Side-chain changes in a minibinder against a Chitinimonas GAF domain-containing protein

The binder covers a mostly helical surface on a GAF domain-containing protein from Chitinimonas. Leucines and a methionine lie there among polar and charged side chains, with a tyrosine and a tryptophan supplied by strands.

Target sequence: MHDTNLFKNLYTMLGEGKLDRAKFFALLSRTLVQEVGCTRASFWFYTGTLQDSAVCEGLYDASDGQWSSGMTLSEDDFPDYFTAMREERLIVASDARTYPATEGFNDAYLEPLNIYSVLNAAIELDGSPLGLVCCENTVQIKVWSQQDLQYLQQAAAMVGLAMKKFGG

Starting binder, 74 residues: SSDKKMILLLVEVMTKKEPQGFKDAFNKNLGKKATVELNKNGKLDKKEVAKKLDKLSEDDLKQAKEKGSKILDQ

Predicted complex (target, then binder):
Amino acid sequence: MHDTNLFKNLYTMLGEGKLDRAKFFALLSRTLVQEVGCTRASFWFYTGTLQDSAVCEGLYDASDGQWSSGMTLSEDDFPDYFTAMREERLIVASDARTYPATEGFNDAYLEPLNIYSVLNAAIELDGSPLGLVCCENTVQIKVWSQQDLQYLQQAAAMVGLAMKKFGG
Amino acid sequence: SSDKKMILLLVEVMTKKEPQGFKDAFNKNLGKKATVELNKNGKLDKKEVAKKLDKLSEDDLKQAKEKGSKILDQ
Repeated sequence: MHDTNLFKNLYTMLGEGKLDRAKFFALLSRTLVQEVGCTRASFWFYTGTLQDSAVCEGLYDASDGQWSSGMTLSEDDFPDYFTAMREERLIVASDARTYPATEGFNDAYLEPLNIYSVLNAAIELDGSPLGLVCCENTVQIKVWSQQDLQYLQQAAAMVGLAMKKFGG
Repeated sequence: SSDKKMILLLVEVMTKKEPQGFKDAFNKNLGKKATVELNKNGKLDKKEVAKKLDKLSEDDLKQAKEKGSKILDQ
């Protein structure tokens, strides 16, 4: 169903020096949208050691076909979200507007962008938290399948390994 | 196939960044078996590229993927 050979292809190209960091995340975010069948996919990295603030490395939004980066998320604004990511390392919120860890996003994020569903996994390397990967669905609720979850976790694992190559 | 998917993903990124470079590298290396052209907006048409890729063997797709990925080194 979801093509994990695409991850192998991207990782191989990265190891061969064919992708810089920006191109790697642009291709991977687009891959997640295609394979999971969602609207948006993005990668975020913590900006310190407290896991309380993150910056977007790359986001693809299929609703306008655009890539973006540099946006920030802060625990000061979204405390339940950051607590859940530290403790659970996974958020499966098919109805994100009523899910405890994600409903705090309603006014500032979910409603303005017409987002209904959120699937998040922690990016880790050797047990150390580096950041998170997000898939989101706009317009309507998408019920996240086990295959979606596993695919996102595999992408997160590959990103964790890739960060060694970027010197992180 | 994964090779076809990877080529189309590369095309998608290149329609925003380097469409002429991707077209030139693809056509230089596989022009006898398949060619791609930019549309009137200066972009690669993913659907037309997909149709042309459907006609290639698995070995030809692997070569096309490898040649397409070299554009990203620029």

All structures and outcomes here are computed, with binding judged from predicted complexes and never measured.

At the start, binder helix 1 lays Met6, Leu9, Leu10 and Val13 across a patch that includes target Leu6, Leu10, Met13 and Leu27, while helix 4 reaches target Asn9, Met13 and Lys23. Each step changes the incumbent, the best binder so far, beginning with this design.

Q: What do Met6Tyr and Leu9Trp do in helix 1?

A: The modelled interface deteriorates sharply, and the start remains the incumbent. Binder Met6 rests against target Asn9, Leu10 and Met13, and binder Leu9 against target Leu6, Arg30 and Thr31. The variant cannot be placed reliably. The rings may be too bulky for these sites, though neither is tested alone.

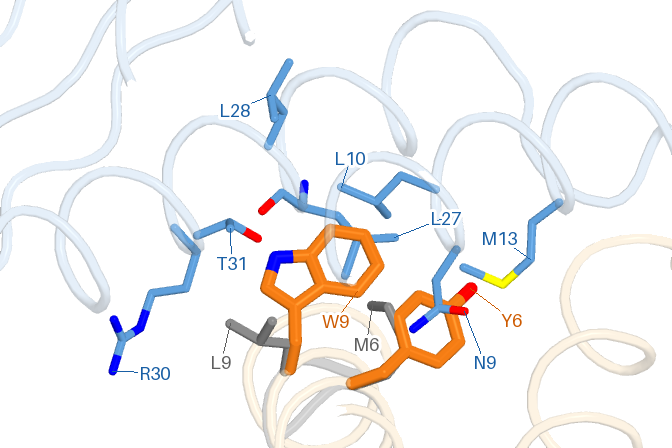
Leu9Trp and Met6Tyr on the incumbent's pose near target Leu10, Met13 and Leu27, with old side chains gray, new ones orange and target residues blue. Dashes in these pictures mark polar contacts in a single prediction; some don't hold up in repeat predictions, and the text doesn't count them.

Q: How do Ser2Tyr and Lys5Val in helix 1 fare alongside Leu72Asp in helix 4?

A: Predicted binding is greatly reduced. In the incumbent, Ser2 hydrogen-bonds to target Asp3, Lys5 forms salt bridges with target Asp3 and Glu35, and Leu72 lies against target Leu19 and Lys23. No dependable arrangement emerges for the variant. Losing the charge pairs and putting a carboxylate at a packing site could both contribute.

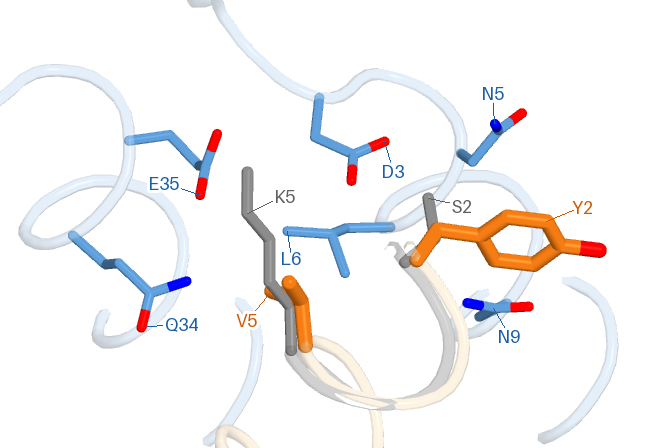
Ser2Tyr and Lys5Val on the incumbent's pose beside target Asp3, Leu6 and Glu35.

Q: What follows from Met6Val, Leu10Asn and, in helix 2, Lys16Leu?

A: The variant comes out far behind in the prediction, its position on the target uncertain. Originally, binder Leu10 meets target Leu27 and binder Lys16 meets target Trp67. Valine has less reach than methionine and asparagine is polar, so the nonpolar face of helix 1 probably suffers.

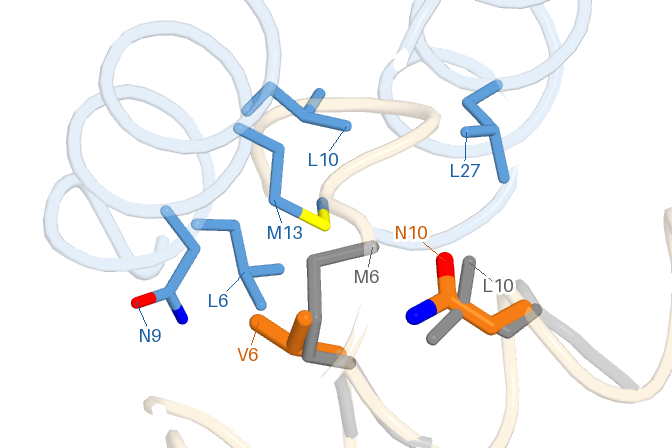
Met6Val and Leu10Asn on the incumbent's pose near target Leu10, Met13 and Leu27.

Q: Does Leu9Ile alone make a difference?

A: Predicted binding is essentially unchanged, so leucine stays. Isoleucine keeps target Arg30 and Thr31 as neighbours and trades target Leu6 for Leu27 and Gln34. The site seems to accept either shape of this aliphatic side chain.

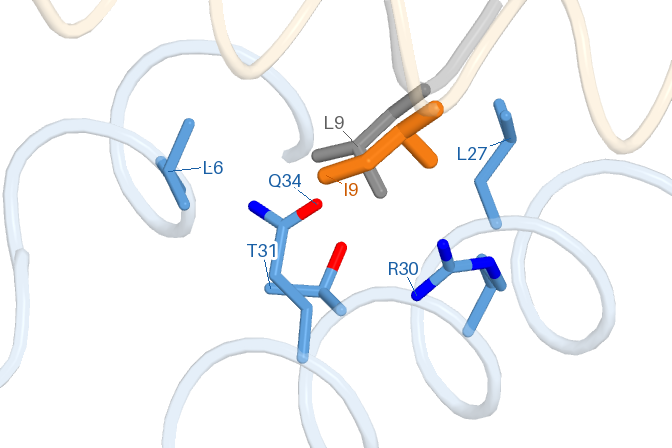
Leu9Ile among target Leu6, Leu27, Arg30, Thr31 and Gln34.

Q: What about Lys16Gln alone?

A: The predicted effect is neutral, and the change is not kept. Both side chains lean on target Trp67, which suggests that this contact does not need a positive charge.

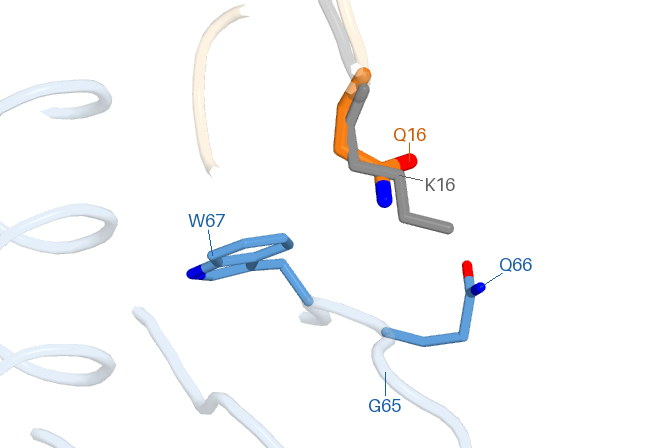
Lys16Gln beside target Gln66 and Trp67.

Q: How does helix 1 respond to Lys5Asn with Leu9Phe?

A: The predicted effect is strongly negative, and the model finds no trustworthy placement. Asparagine cannot reproduce the lysine's salt bridges to target Asp3 and Glu35, and phenylalanine may crowd the site by target Arg30 and Thr31. Either could be responsible.

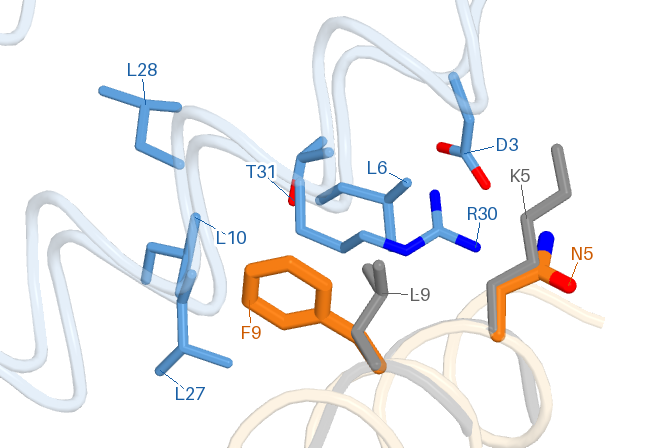
Leu9Phe and Lys5Asn on the incumbent's pose near target Asp3, Leu6, Arg30 and Thr31.

Q: What happens with Lys46Leu in helix 3 and Lys70Asp in helix 4?

A: The modelled interface improves, and this variant becomes the incumbent. Binder Lys46 sits near the equally positive target Arg30, whereas leucine there makes no lasting contact. Binder Lys70 only grazes target Lys18, but aspartate forms a salt bridge with it. Less repulsion and a new attraction plausibly explain the gain, in unknown shares.

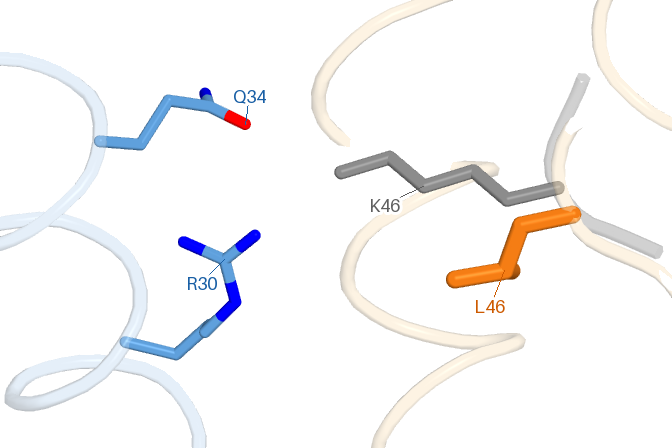
Lys46Leu near target Arg30 and Gln34.

Q: What do Ser2His and Asp3Thr do at the start of helix 1?

A: Predicted binding is much reduced, and both are dropped. Binder Ser2 hydrogen-bonds to target Asp3, while the binder's own Asp3 merely brushes target Asn9. The variant's contacts are too uncertain to read. Histidine may fit poorly where serine sits, or the pair may unsettle the first helical turn.

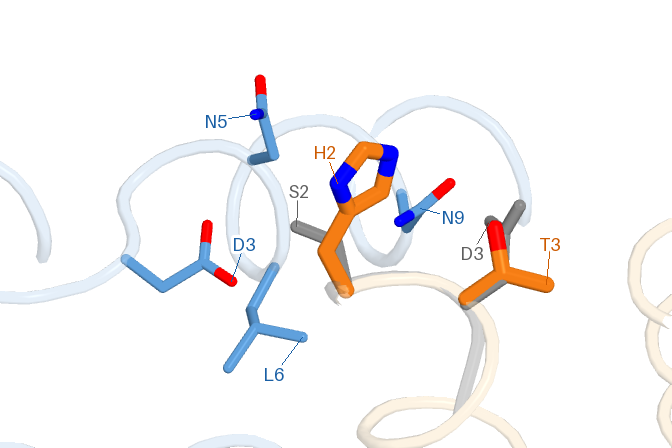
Binder changes Ser2His and Asp3Thr beside target Asp3, Asn5 and Asn9.

Q: How do Met6Gln, Glu12Arg and Lys16Arg fare together?

A: They fall far behind in the prediction, with no reliable complex. Binder Glu12 forms a salt bridge with target Arg30, so arginine would put like charges together. Glutamine also brings an amide to where binder Met6 touches target Leu6, Leu10 and Met13. Both are plausible costs, and the part played by Lys16Arg beside target Trp67 is unresolved.

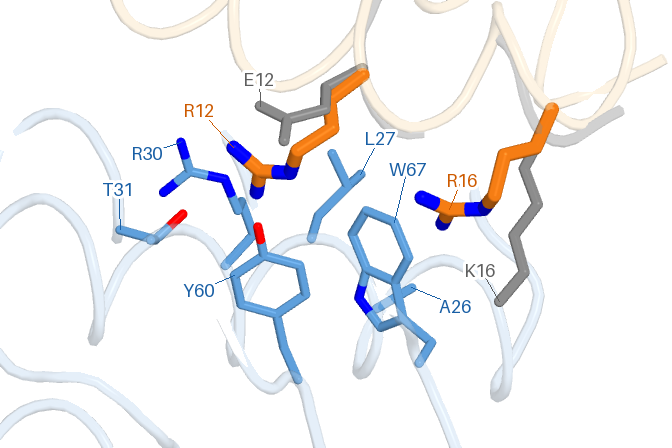
Glu12Arg and Lys16Arg on the incumbent's pose near target Arg30, Tyr60 and Trp67.

Q: What comes of Leu9Ile and Glu12Asp in helix 1 with Asp73Ala in helix 4?

A: Predicted binding is improved, and all three are carried forward. Binder Ile9 meets target Leu27, Arg30, Thr31 and Gln34. The shorter Asp12 keeps the salt bridge to target Arg30 without glutamate's packing, and Ala73 lies against target Lys18 as the aspartate does. Binder Lys5 gains packing against target Glu35, and binder Glu66 pairs with target Lys18, though it also nears the negative target Glu16. Since Leu9Ile alone is neutral, the gain probably needs another of the changes or their combination.

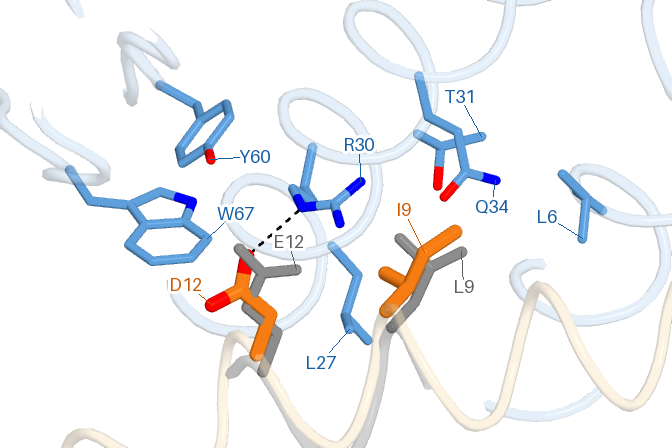
Leu9Ile and Glu12Asp among target Leu27, Arg30, Thr31 and Gln34.

Q: What if Asp12Glu is paired with Lys65Ile in helix 4?

A: The modelled interface deteriorates badly, and the incumbent stands. Binder Glu12 keeps the salt bridge, packs against target Arg30 and hydrogen-bonds to target Tyr60. Binder Ile65 loses the lysine's hydrogen bond to target Asn9, and binder Val13 loses touch with target Ala26. These contacts do not readily explain so large a drop, especially as earlier incumbents carry Glu12.

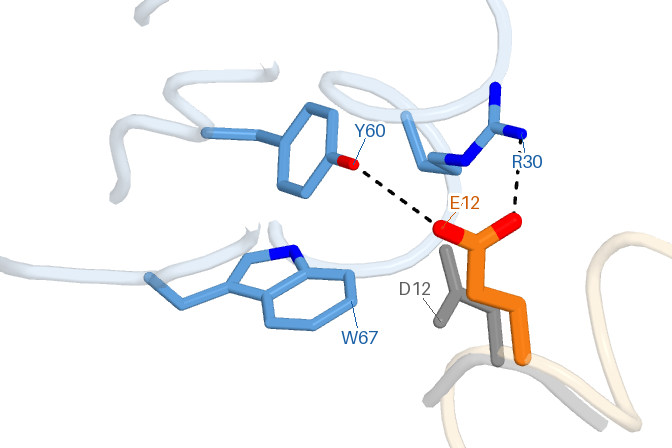
Asp12Glu beside target Arg30, Tyr60 and Trp67.

Q: And Lys65Leu by itself?

A: It comes out about level in the prediction, so lysine stays. Leucine only skims target Asn9, and the salt bridge from binder Glu66 to target Lys18 also goes. The hydrogen bond to target Asn9 thus looks dispensable, and its loss alone is unlikely to explain the previous step.

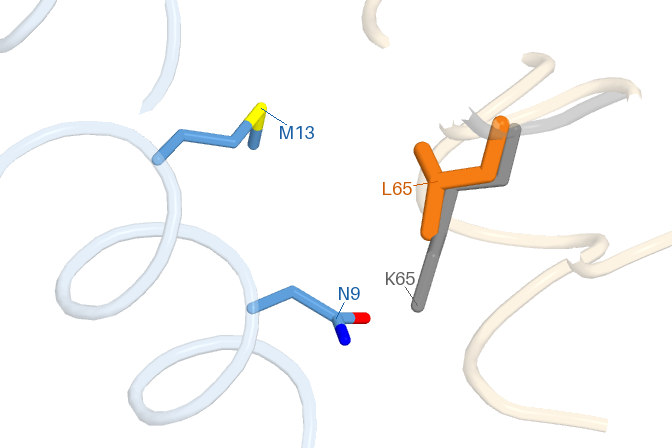
Lys65Leu near target Asn9 and Met13.

Q: How does Ser2Thr with Ile9Leu compare with the incumbent?

A: The predicted effect is negative, and neither is kept. Binder Thr2 retains the hydrogen bond to target Asp3 and adds contacts with target Asn5 and Leu6. Binder Leu9 touches target Leu6 in place of Leu27, and binder Met6 loses target Met13. Helix 1 may sit less well, but the earlier tie between leucine and isoleucine cautions against blaming position 9 alone.

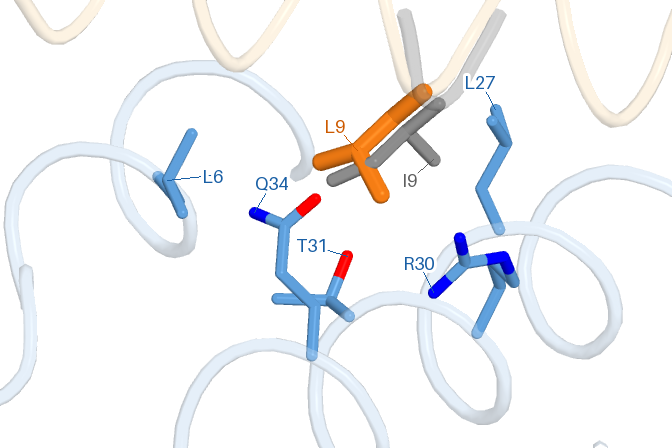
Ile9Leu among target Leu6, Leu27, Arg30 and Gln34.

Q: What do Glu66Asp and Ser69Val do in helix 4?

A: Predicted binding is about the same, and the incumbent holds. Shortening binder Glu66 removes both its salt bridge to target Lys18 and its closeness to target Glu16. Binder Val69 still meets target Met13 and replaces serine's hydrogen bond to target Lys18 with packing. Gains and losses may cancel.

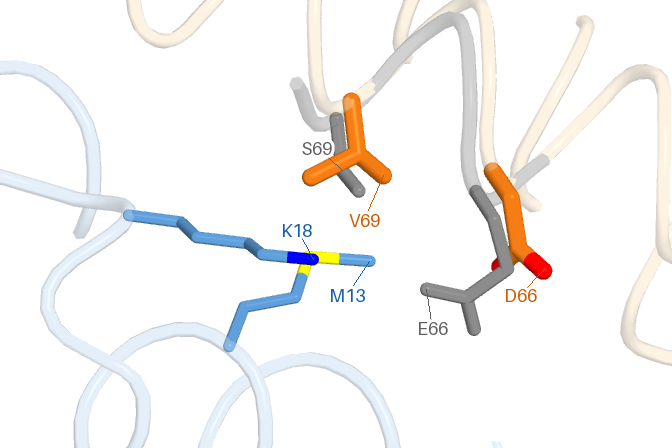
Ser69Val and Glu66Asp beside target Met13 and Lys18.

Q: What is the effect of Ile9Asn alone?

A: Predicted binding is sharply reduced, so isoleucine stays. Asparagine hydrogen-bonds to target Arg30 and Thr31 but gives up packing against target Leu27, Thr31 and Gln34. The new bonds apparently cannot repay the lost nonpolar contact and the cost of taking an amide out of water.

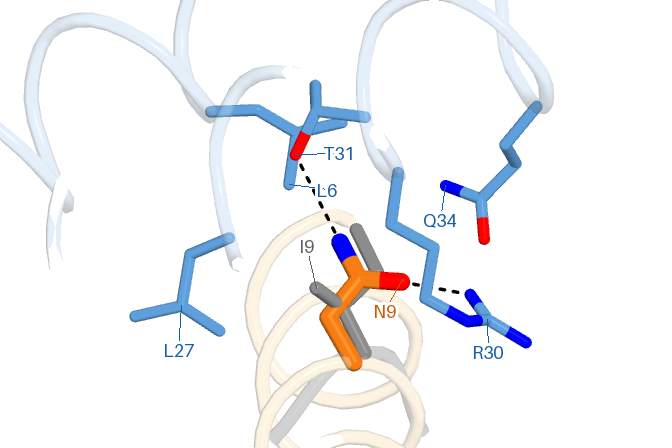
Ile9Asn among target Leu27, Arg30, Thr31 and Gln34.

Q: What does Pro19Ala do in helix 2?

A: The modelled interface improves greatly, giving a new incumbent. Neither residue has a persistent target contact, so the effect appears indirect. Binder Glu18 gains a salt bridge to target Lys23, and binder Leu10 and Lys65 both reach target Met13, while binder Leu72 loses a backbone hydrogen bond to target Lys23. Proline restricts the backbone and lacks an amide hydrogen, so alanine may let helix 2 settle more favorably.

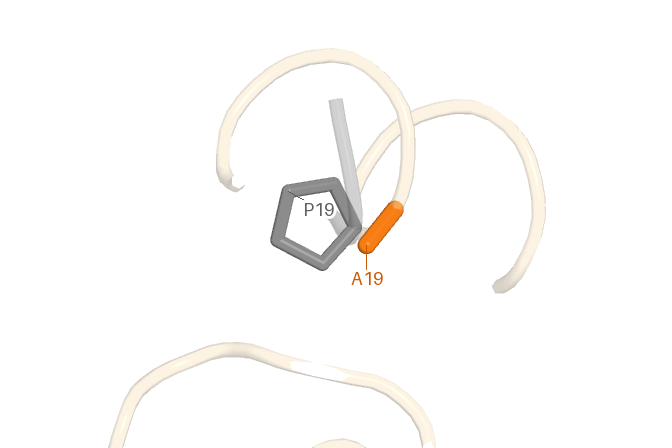
Pro19Ala in the binder, with no target residue near enough to draw.

The best design carries Leu9Ile, Glu12Asp, Pro19Ala, Lys46Leu, Lys70Asp and Asp73Ala, and comes out far ahead of the start in the prediction.

Final binder sequence: SSDKKMILILVDVMTKKEAQGFKDAFNKNLGKKATVELNKNGKLDLKEVAKKLDKLSEDDLKQAKEKGSDILAQ

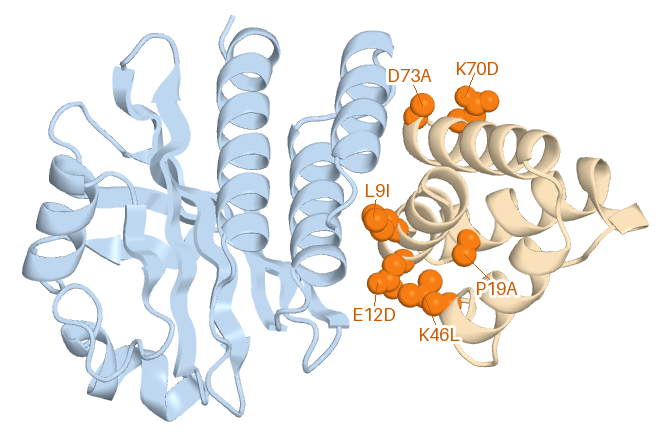
The final complex, with the target pale blue, the binder pale orange and side chains that differ from the start as orange spheres.

Against this target, the predictions favor a nonpolar face on binder helix 1, with Met6, Ile9, Leu10 and Val13 covering target Leu6, Leu10, Met13, Leu27 and Trp67. Binder position 9 has the clearest preference, a medium aliphatic side chain over asparagine. Aromatic rings there, and every replacement tried for binder Met6, fare poorly, though only in combinations.

Around that face, the predictions favor complementary polar partners: binder Ser2 for target Asp3, binder Lys5 for target Asp3 and Glu35, binder Asp12 for target Arg30, binder Glu18 for target Lys23, and binder Asp70 for target Lys18. Binder Leu72 adds nonpolar packing from helix 4, while positions 16, 65, 66 and 69 tolerate some substitution. The favored designs avoid positive charges near target Arg30 and Lys18, and have alanine in place of proline at binder position 19, away from the contact surface.